# Substitutions in a nanobody against a LURP-one-related protein

The target was a LURP-one-related/scramblase family protein from Carnobacterium.

Target sequence: MSIGDKVHIYDHNEEEILSIEEKKIGFSPKYNIYQKGEKIAAVKQIKNLVAPDYEIEKVNWKIKGDVEEEDYEIKAGFNEIASFKKKWFSYGDSYVLDIKEEKDALLTLGIVIAIWGLQLD

Starting nanobody, numbered sequentially along the chain: DVQLQESGGGSVQAGGSLTLSCTASGLTRYPNHLGWYRQAPGKERELIATISYSGRTKYKDSVQGRFIITRDNTGDNTKSTVTLQMNRLKPEDTAVYYCNTRVGFLGSSTWGQGTRVTVSS

All structures and effects on binding were computed predictions, not measurements.

## Round 1

With tryptophan in place of Arg56 and arginine in place of Tyr59, both in the binder's CDR2, the target was predicted to be bound less well. Neither this variant nor the starting design had a reliable pose, so contacts could not explain the difference.

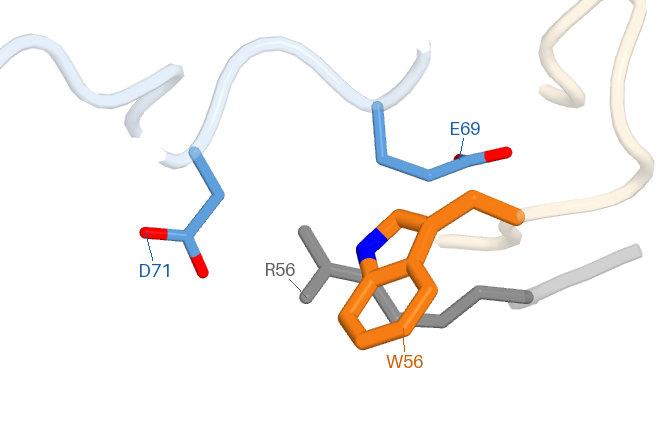
Tryptophan in place of Arg56 with target Glu69 and Asp71; old side chains are gray, new ones orange and target residues blue. The close-ups each come from a single predicted structure, whose polar contacts are dashed; a bond that most other predictions lack is treated as absent in the text.

## Round 2

Compared with the start, the binder carrying arginine in place of Tyr53, lysine in place of Arg56 and arginine in place of Val103 showed a predicted gain in affinity. A defined pose emerged. In CDR2, Arg53 formed a salt bridge with target Glu68, and Lys56 grazed target Glu69. In CDR3, the backbone of Arg103 hydrogen-bonded to target Trp116. Positive charge plausibly suited the acidic patch, and all three substitutions entered the working design.

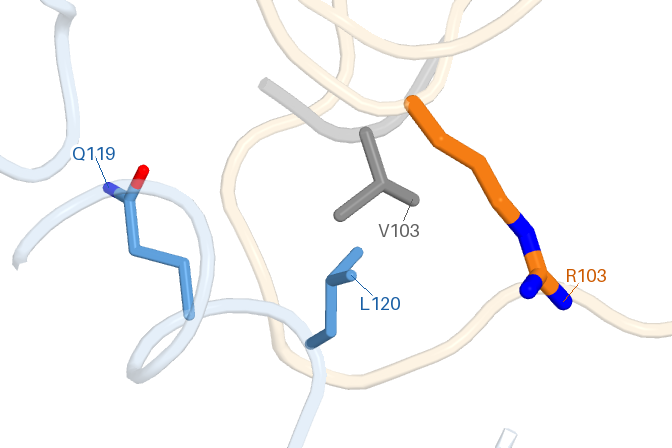
Arginine in place of Val103, with target Gln119 and Leu120.

## Round 3

With aspartate in place of Tyr59, serine in place of Arg102 and tyrosine in place of Phe105, predicted binding was greatly reduced. Tyr59 and Arg102 had only brushed target Trp88 and Tyr95, respectively, whereas Phe105 had nestled against target Phe84, Tyr95, Val112, Ile113 and Trp116. The pose became uncertain, with no single substitution identifiable as the cause.

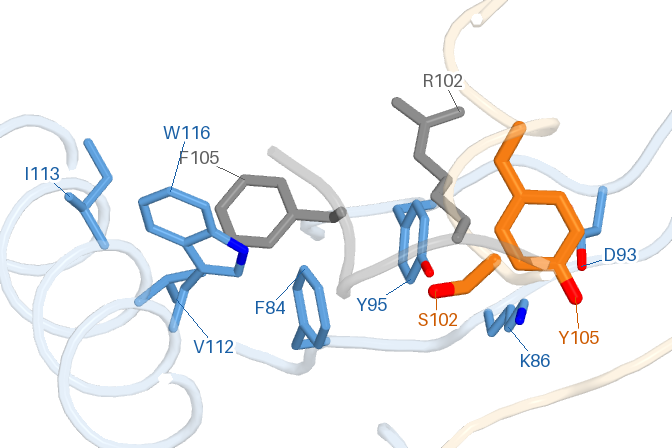
Tyrosine in place of Phe105 and serine in place of Arg102, overlaid on the earlier pose with target Phe84, Tyr95 and Trp116.

## Round 4

Carrying glycine in place of Ser54, tryptophan in place of Tyr59 and leucine in place of Gly104, the binder was expected to attach far less firmly. It had no dependable pose. Glycine lacked the hydroxyl with which Ser54 could hydrogen-bond to target Glu69, and leucine may have crowded target Glu70, Tyr95 and Trp116, which Gly104 had skimmed.

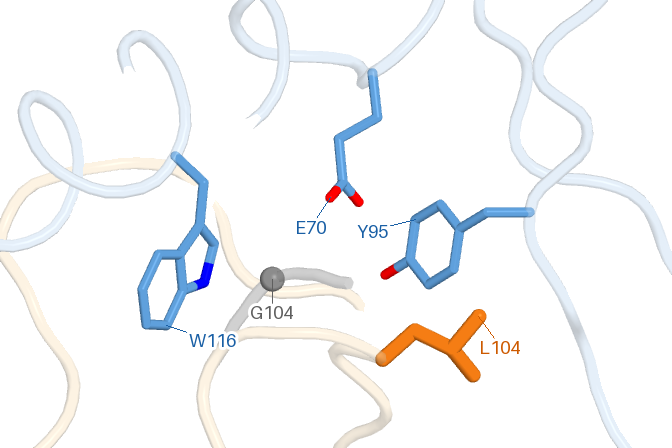
Leucine in place of Gly104, overlaid on the earlier pose with target Glu70, Tyr95 and Trp116.

## Round 5

With arginine in place of Ser52 and aspartate in place of Gly107, the target was predicted to be bound less well. Ser52 had hydrogen-bonded to target Glu69, and Gly107 had lain just against target Trp116. The pose was lost, perhaps because both sites preferred small residues.

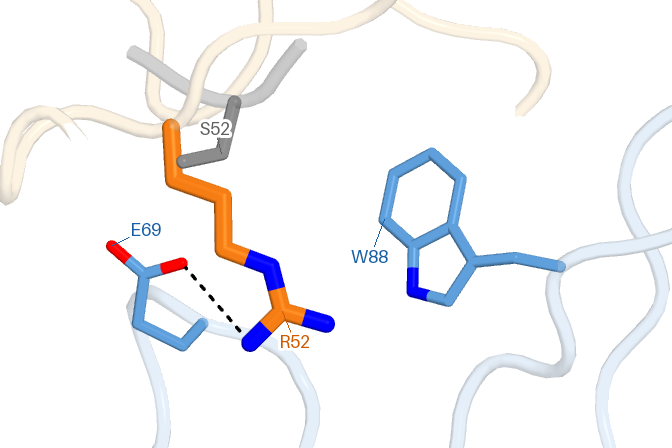
Arginine in place of Ser52, with target Glu69 and Trp88.

## Round 6

Against the working design, the binder with arginine in place of Pro31, glutamine in place of Phe105 and valine in place of Gly107 showed a large predicted loss of affinity. No clear pose remained. Pro31, in CDR1, had rested on target Gln119, and polar glutamine was probably a poor replacement for phenylalanine in a hydrophobic pocket.

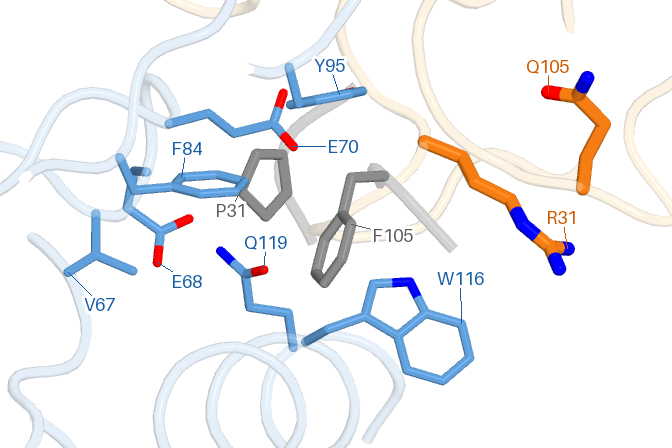
Glutamine in place of Phe105 and arginine in place of Pro31, overlaid on the earlier pose with target Phe84, Trp116 and Gln119.

## Round 7

With glycine in place of Tyr30, phenylalanine in place of Lys56 and arginine in place of Gly104, modelled binding fell sharply. The substitutions removed a ring lying on target Gln119, withdrew a positive charge near target Glu69 and again enlarged position 104. Any of these might have unsettled the pose.

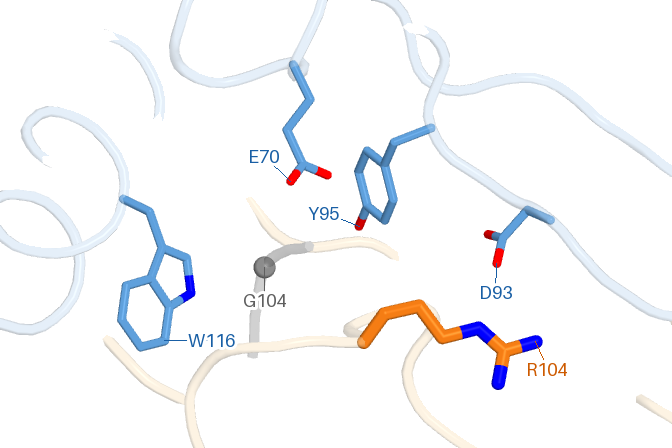
Arginine in place of Gly104, overlaid on the earlier pose with target Glu70, Tyr95 and Trp116.

## Round 8

Carrying valine in place of Tyr30 and asparagine in place of Phe105, the binder was predicted to attach much less firmly. Its position was unresolved. Both aromatic contacts were given up, and small, polar asparagine seemed ill suited to the pocket around target Phe84 and Trp116.

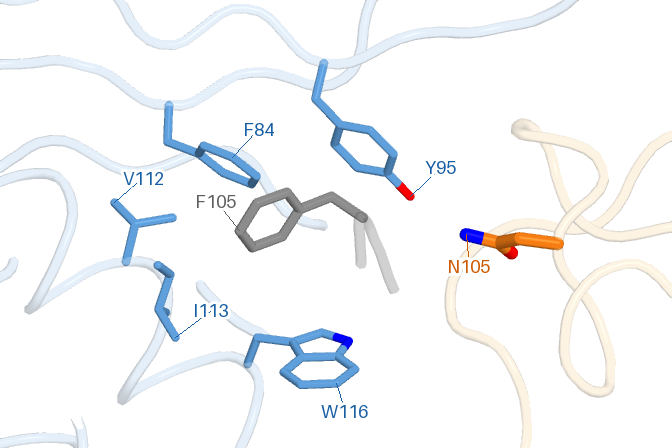
Asparagine in place of Phe105, overlaid on the earlier pose with target Phe84, Tyr95 and Trp116.

## Round 9

With isoleucine in place of Pro31 and histidine in place of Tyr59, the target was predicted to be bound better. Like their predecessors, Ile31 leaned on target Gln119 and His59 brushed target Trp88. Binder Thr28 gained a contact with target Leu120, suggesting that CDR1 had settled differently. Both substitutions joined the working design.

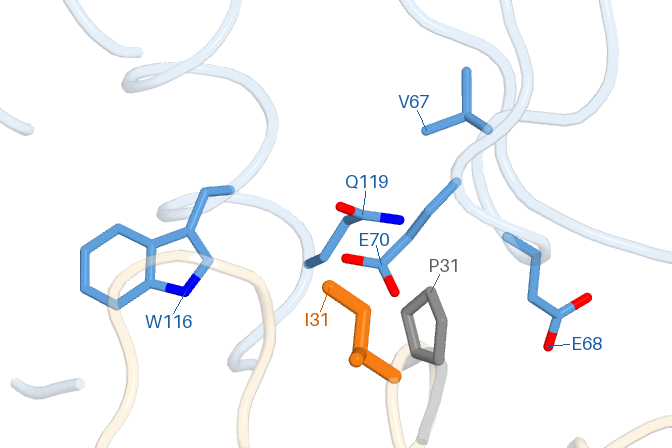
Isoleucine in place of Pro31, with target Trp116 and Gln119.

## Round 10

Relative to the new working design, the binder with histidine in place of Tyr30 and tyrosine in place of Arg102 showed a steep drop in predicted affinity. Tyr30 had by then hydrogen-bonded to target Lys47 and lain against target Pro52, Gln119 and Asp121, while Arg102 only grazed target Asp93 and Tyr95. The pose dissolved, possibly because shorter histidine could not maintain the tyrosine's contacts.

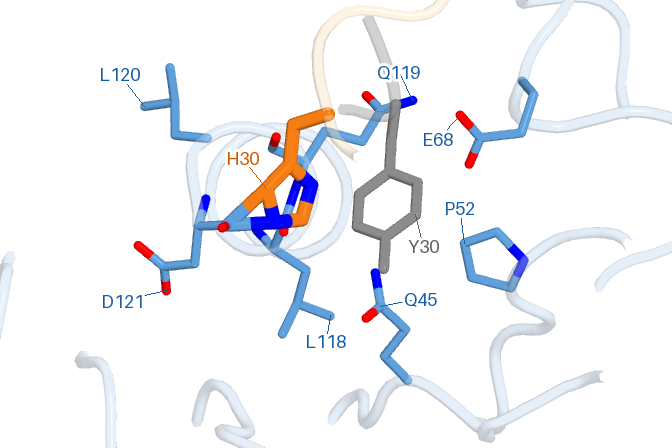
Histidine in place of Tyr30, with target Pro52, Gln119 and Asp121.

## Round 11

With asparagine in place of Tyr30, leucine in place of Arg103 and threonine in place of Phe105, computed binding was much weaker. No reliable pose was found. Leucine could in principle have kept the backbone hydrogen bond to target Trp116, so the two missing aromatic rings offered the likelier explanation.

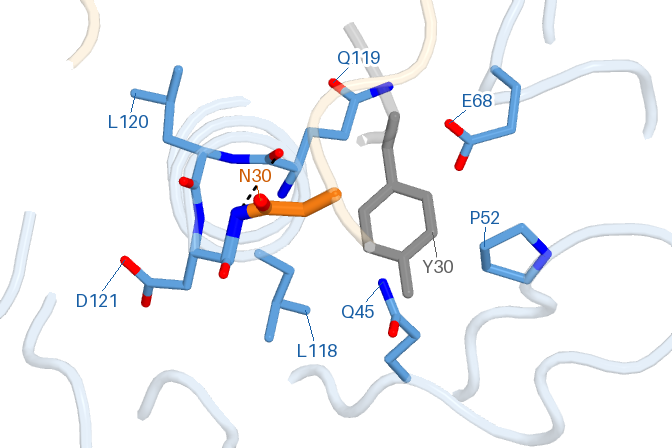
Asparagine in place of Tyr30, with target Pro52, Gln119 and Asp121.

## Round 12

Carrying glutamine in place of Arg29, valine in place of Thr50 and proline in place of Leu106, the binder was expected to hold far less firmly. Arg29 had made no lasting contact, but Thr50 had met target Trp88, and Leu106 had covered target Ile113 and Trp116. Proline may have distorted CDR3 beside that helix, contributing to the loss of the pose.

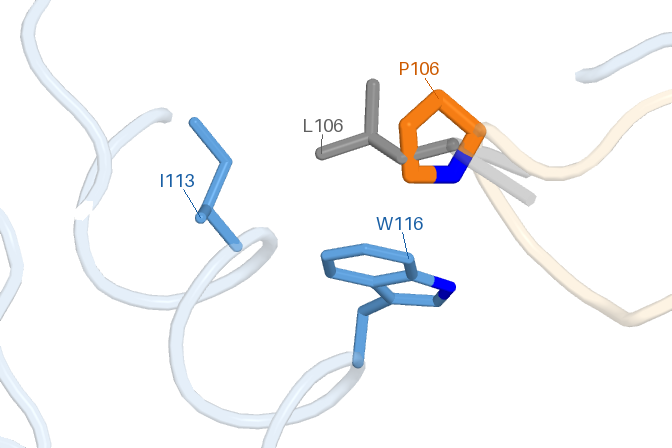
Proline in place of Leu106, with target Ile113 and Trp116.

## Round 13

With aspartate in place of Arg53 and valine in place of Gly104, the target was predicted to be bound far less well. The pose became indeterminate. Charge reversal probably turned the attraction to target Glu68 into repulsion, while valine added bulk where there may have been little room.

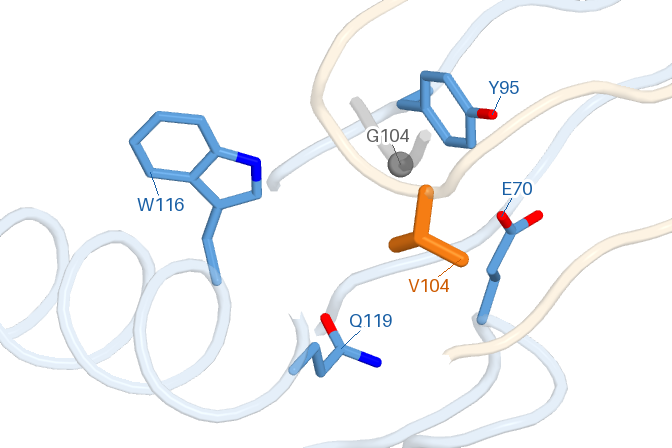
Valine in place of Gly104, with target Glu70, Tyr95 and Trp116.

## Round 14

Compared with the working design, the binder with proline in place of Tyr30, isoleucine in place of Arg102 and tyrosine in place of Phe105 lost much predicted affinity. It lacked a settled pose. Proline could not reproduce the hydrogen bond to target Lys47, though the two CDR3 substitutions may also have mattered.

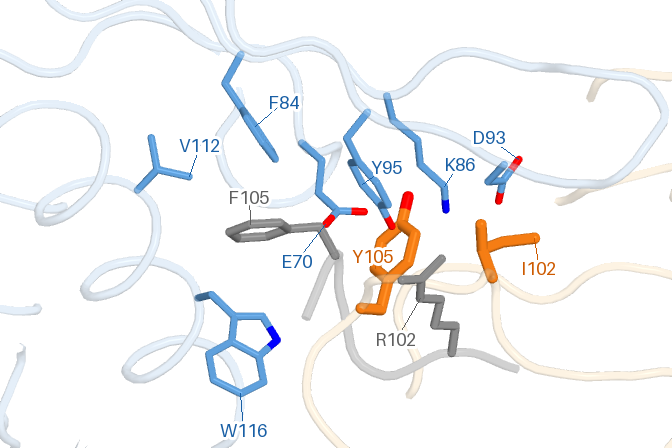
Tyrosine in place of Phe105 and isoleucine in place of Arg102, overlaid on the earlier pose with target Phe84, Tyr95 and Trp116.

## Round 15

With arginine in place of Tyr30 and tyrosine in place of Phe105, predicted binding was reduced. A defined pose survived. Arg30 hydrogen-bonded to target Gln45 and the backbone of target Leu118 and Gln119. Tyr105 stayed in the pocket, exchanging contact with target Ile113 for Glu70 and hydrogen-bonding to the backbone of target Val112 and Trp116.

Binder Asn32 and His33 gained hydrogen bonds too, but the Arg53 salt bridge and the packing of binder Thr28 and Ile31 disappeared. The new bonds apparently did not repay those losses.

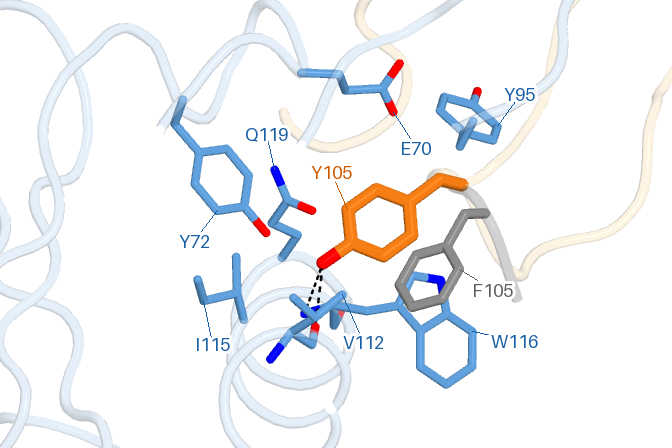
Tyrosine in place of Phe105, with target Glu70, Tyr95, Val112 and Trp116.

## Round 16

Carrying aspartate in place of Ile31 and serine in place of Gly107, the binder was predicted to attach far less firmly. No convincing pose remained. Aspartate replaced a nonpolar contact with target Gln119 by a negative charge near an acidic surface, and serine may have crowded target Trp116.

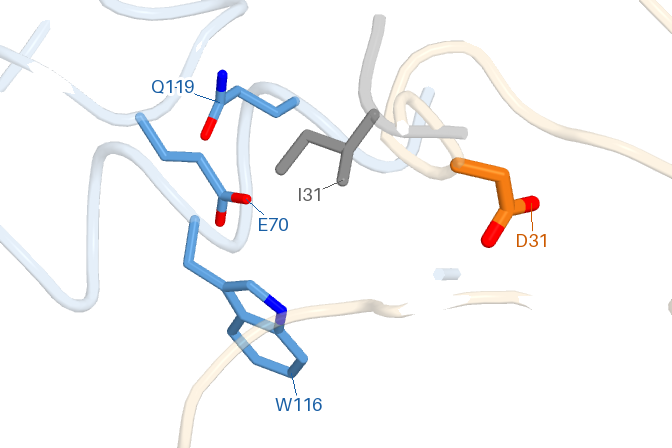
Aspartate in place of Ile31, overlaid on the earlier pose with target Glu70, Trp116 and Gln119.

## Round 17

With leucine in place of Asn32, tyrosine in place of Arg102 and arginine in place of Ser109, the target was predicted to be bound far better. Asn32 and Ser109 had made no persistent contacts. Now Leu32 lay against target Gln119 and Leu120, and Arg109 formed a salt bridge with target Asp93, despite the like charge of nearby target Lys86. Where arginine had made only glancing contact, Tyr102 hydrogen-bonded to target Glu70 and Tyr95 and also pressed against target Lys86 and Trp88.

The pose shifted. Binder His33 and Ser52 gained hydrogen bonds to target Glu69 and Glu68, respectively, and framework Glu44 reached target Tyr91. Binder Thr28 left target Leu120, and Tyr30 left target Pro52 and Gln119. Since Tyr102 had also appeared in the weaker variant of round 10, its value probably depended on its companions. All three substitutions entered the working design.

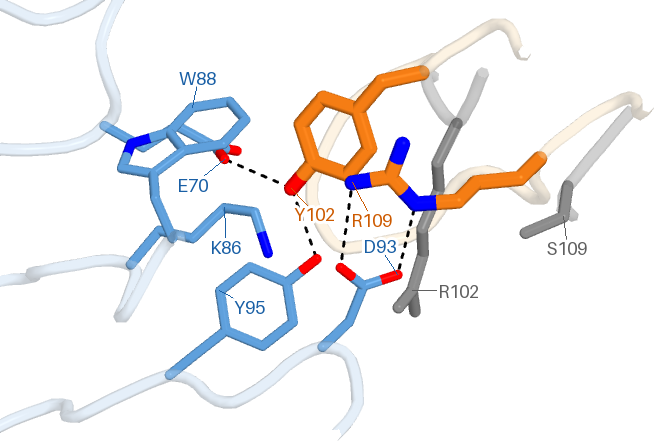
Tyrosine in place of Arg102 and arginine in place of Ser109, with target Glu70, Lys86, Trp88, Asp93 and Tyr95.

## Round 18

Compared with the working design, the binder with histidine in place of Tyr30 and methionine in place of Leu34 showed essentially no change in predicted affinity. His30 only brushed target Leu120, on which Tyr30 had rested, and position 34 remained out of steady contact. Position 30 seemed to matter less in the shifted pose. Neither substitution was kept.

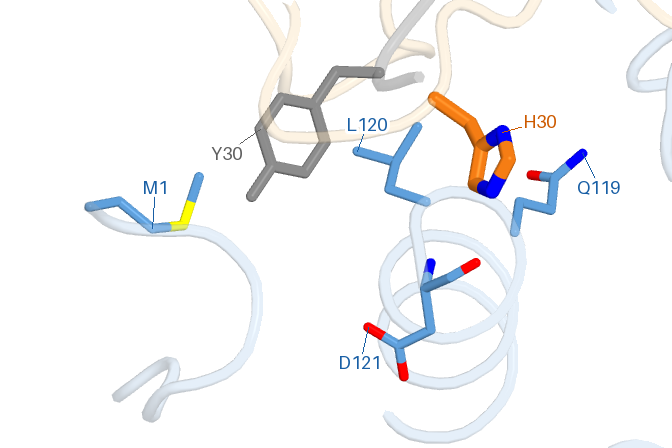
Histidine in place of Tyr30, with target Gln119, Leu120 and Asp121.

## The final design and the target's preferences

The best design came from round 17, with a confidently modelled interface and far better predicted binding than the start. It retained Ile31, Leu32, Arg53, Lys56, His59, Tyr102, Arg103 and Arg109.

Final sequence: DVQLQESGGGSVQAGGSLTLSCTASGLTRYILHLGWYRQAPGKERELIATISRSGKTKHKDSVQGRFIITRDNTGDNTKSTVTLQMNRLKPEDTAVYYCNTYRGFLGSRTWGQGTRVTVSS

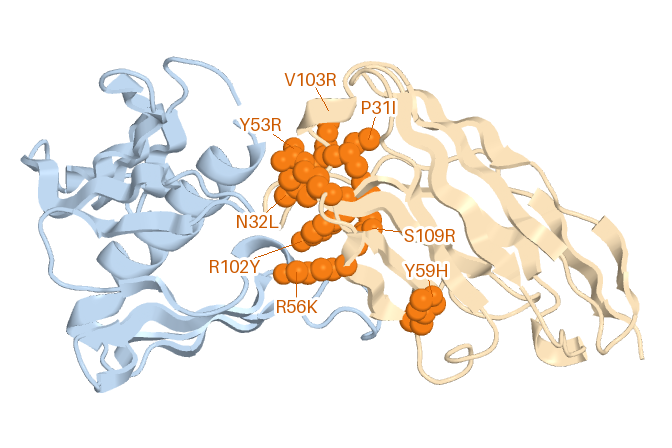
The final complex, with the target pale blue, the binder pale orange and side chains differing from the start as orange spheres.

The predictions favored a hydrophobic center, with binder Phe105 in the pocket of target Phe84, Tyr95, Val112, Ile113 and Trp116, Leu106 alongside, and the backbone of residue 103 bonded to target Trp116. Beside this, they favored a hydrogen-bonding aromatic residue at binder position 102, nonpolar packing at 32 and a positive charge at 109.

Target Asp66, Glu68 and Glu69 were best met by cations and hydrogen-bond donors: binder Lys56 and Lys58 supplied salt bridges, supported by His33, Ser52 and Ser54. Binder Arg53 ended up bonded to the backbone of target Gln119, while Leu47, Thr50 and Lys60 helped cover the target's Trp88 and Phe89 loop.

Because substitutions were always made in groups, individual effects remained inferences. On that basis, the predictions argued against replacing binder Gly104 or Gly107, nonaromatic polar residues at 105, proline at 106, and negative charge at 31 or 53.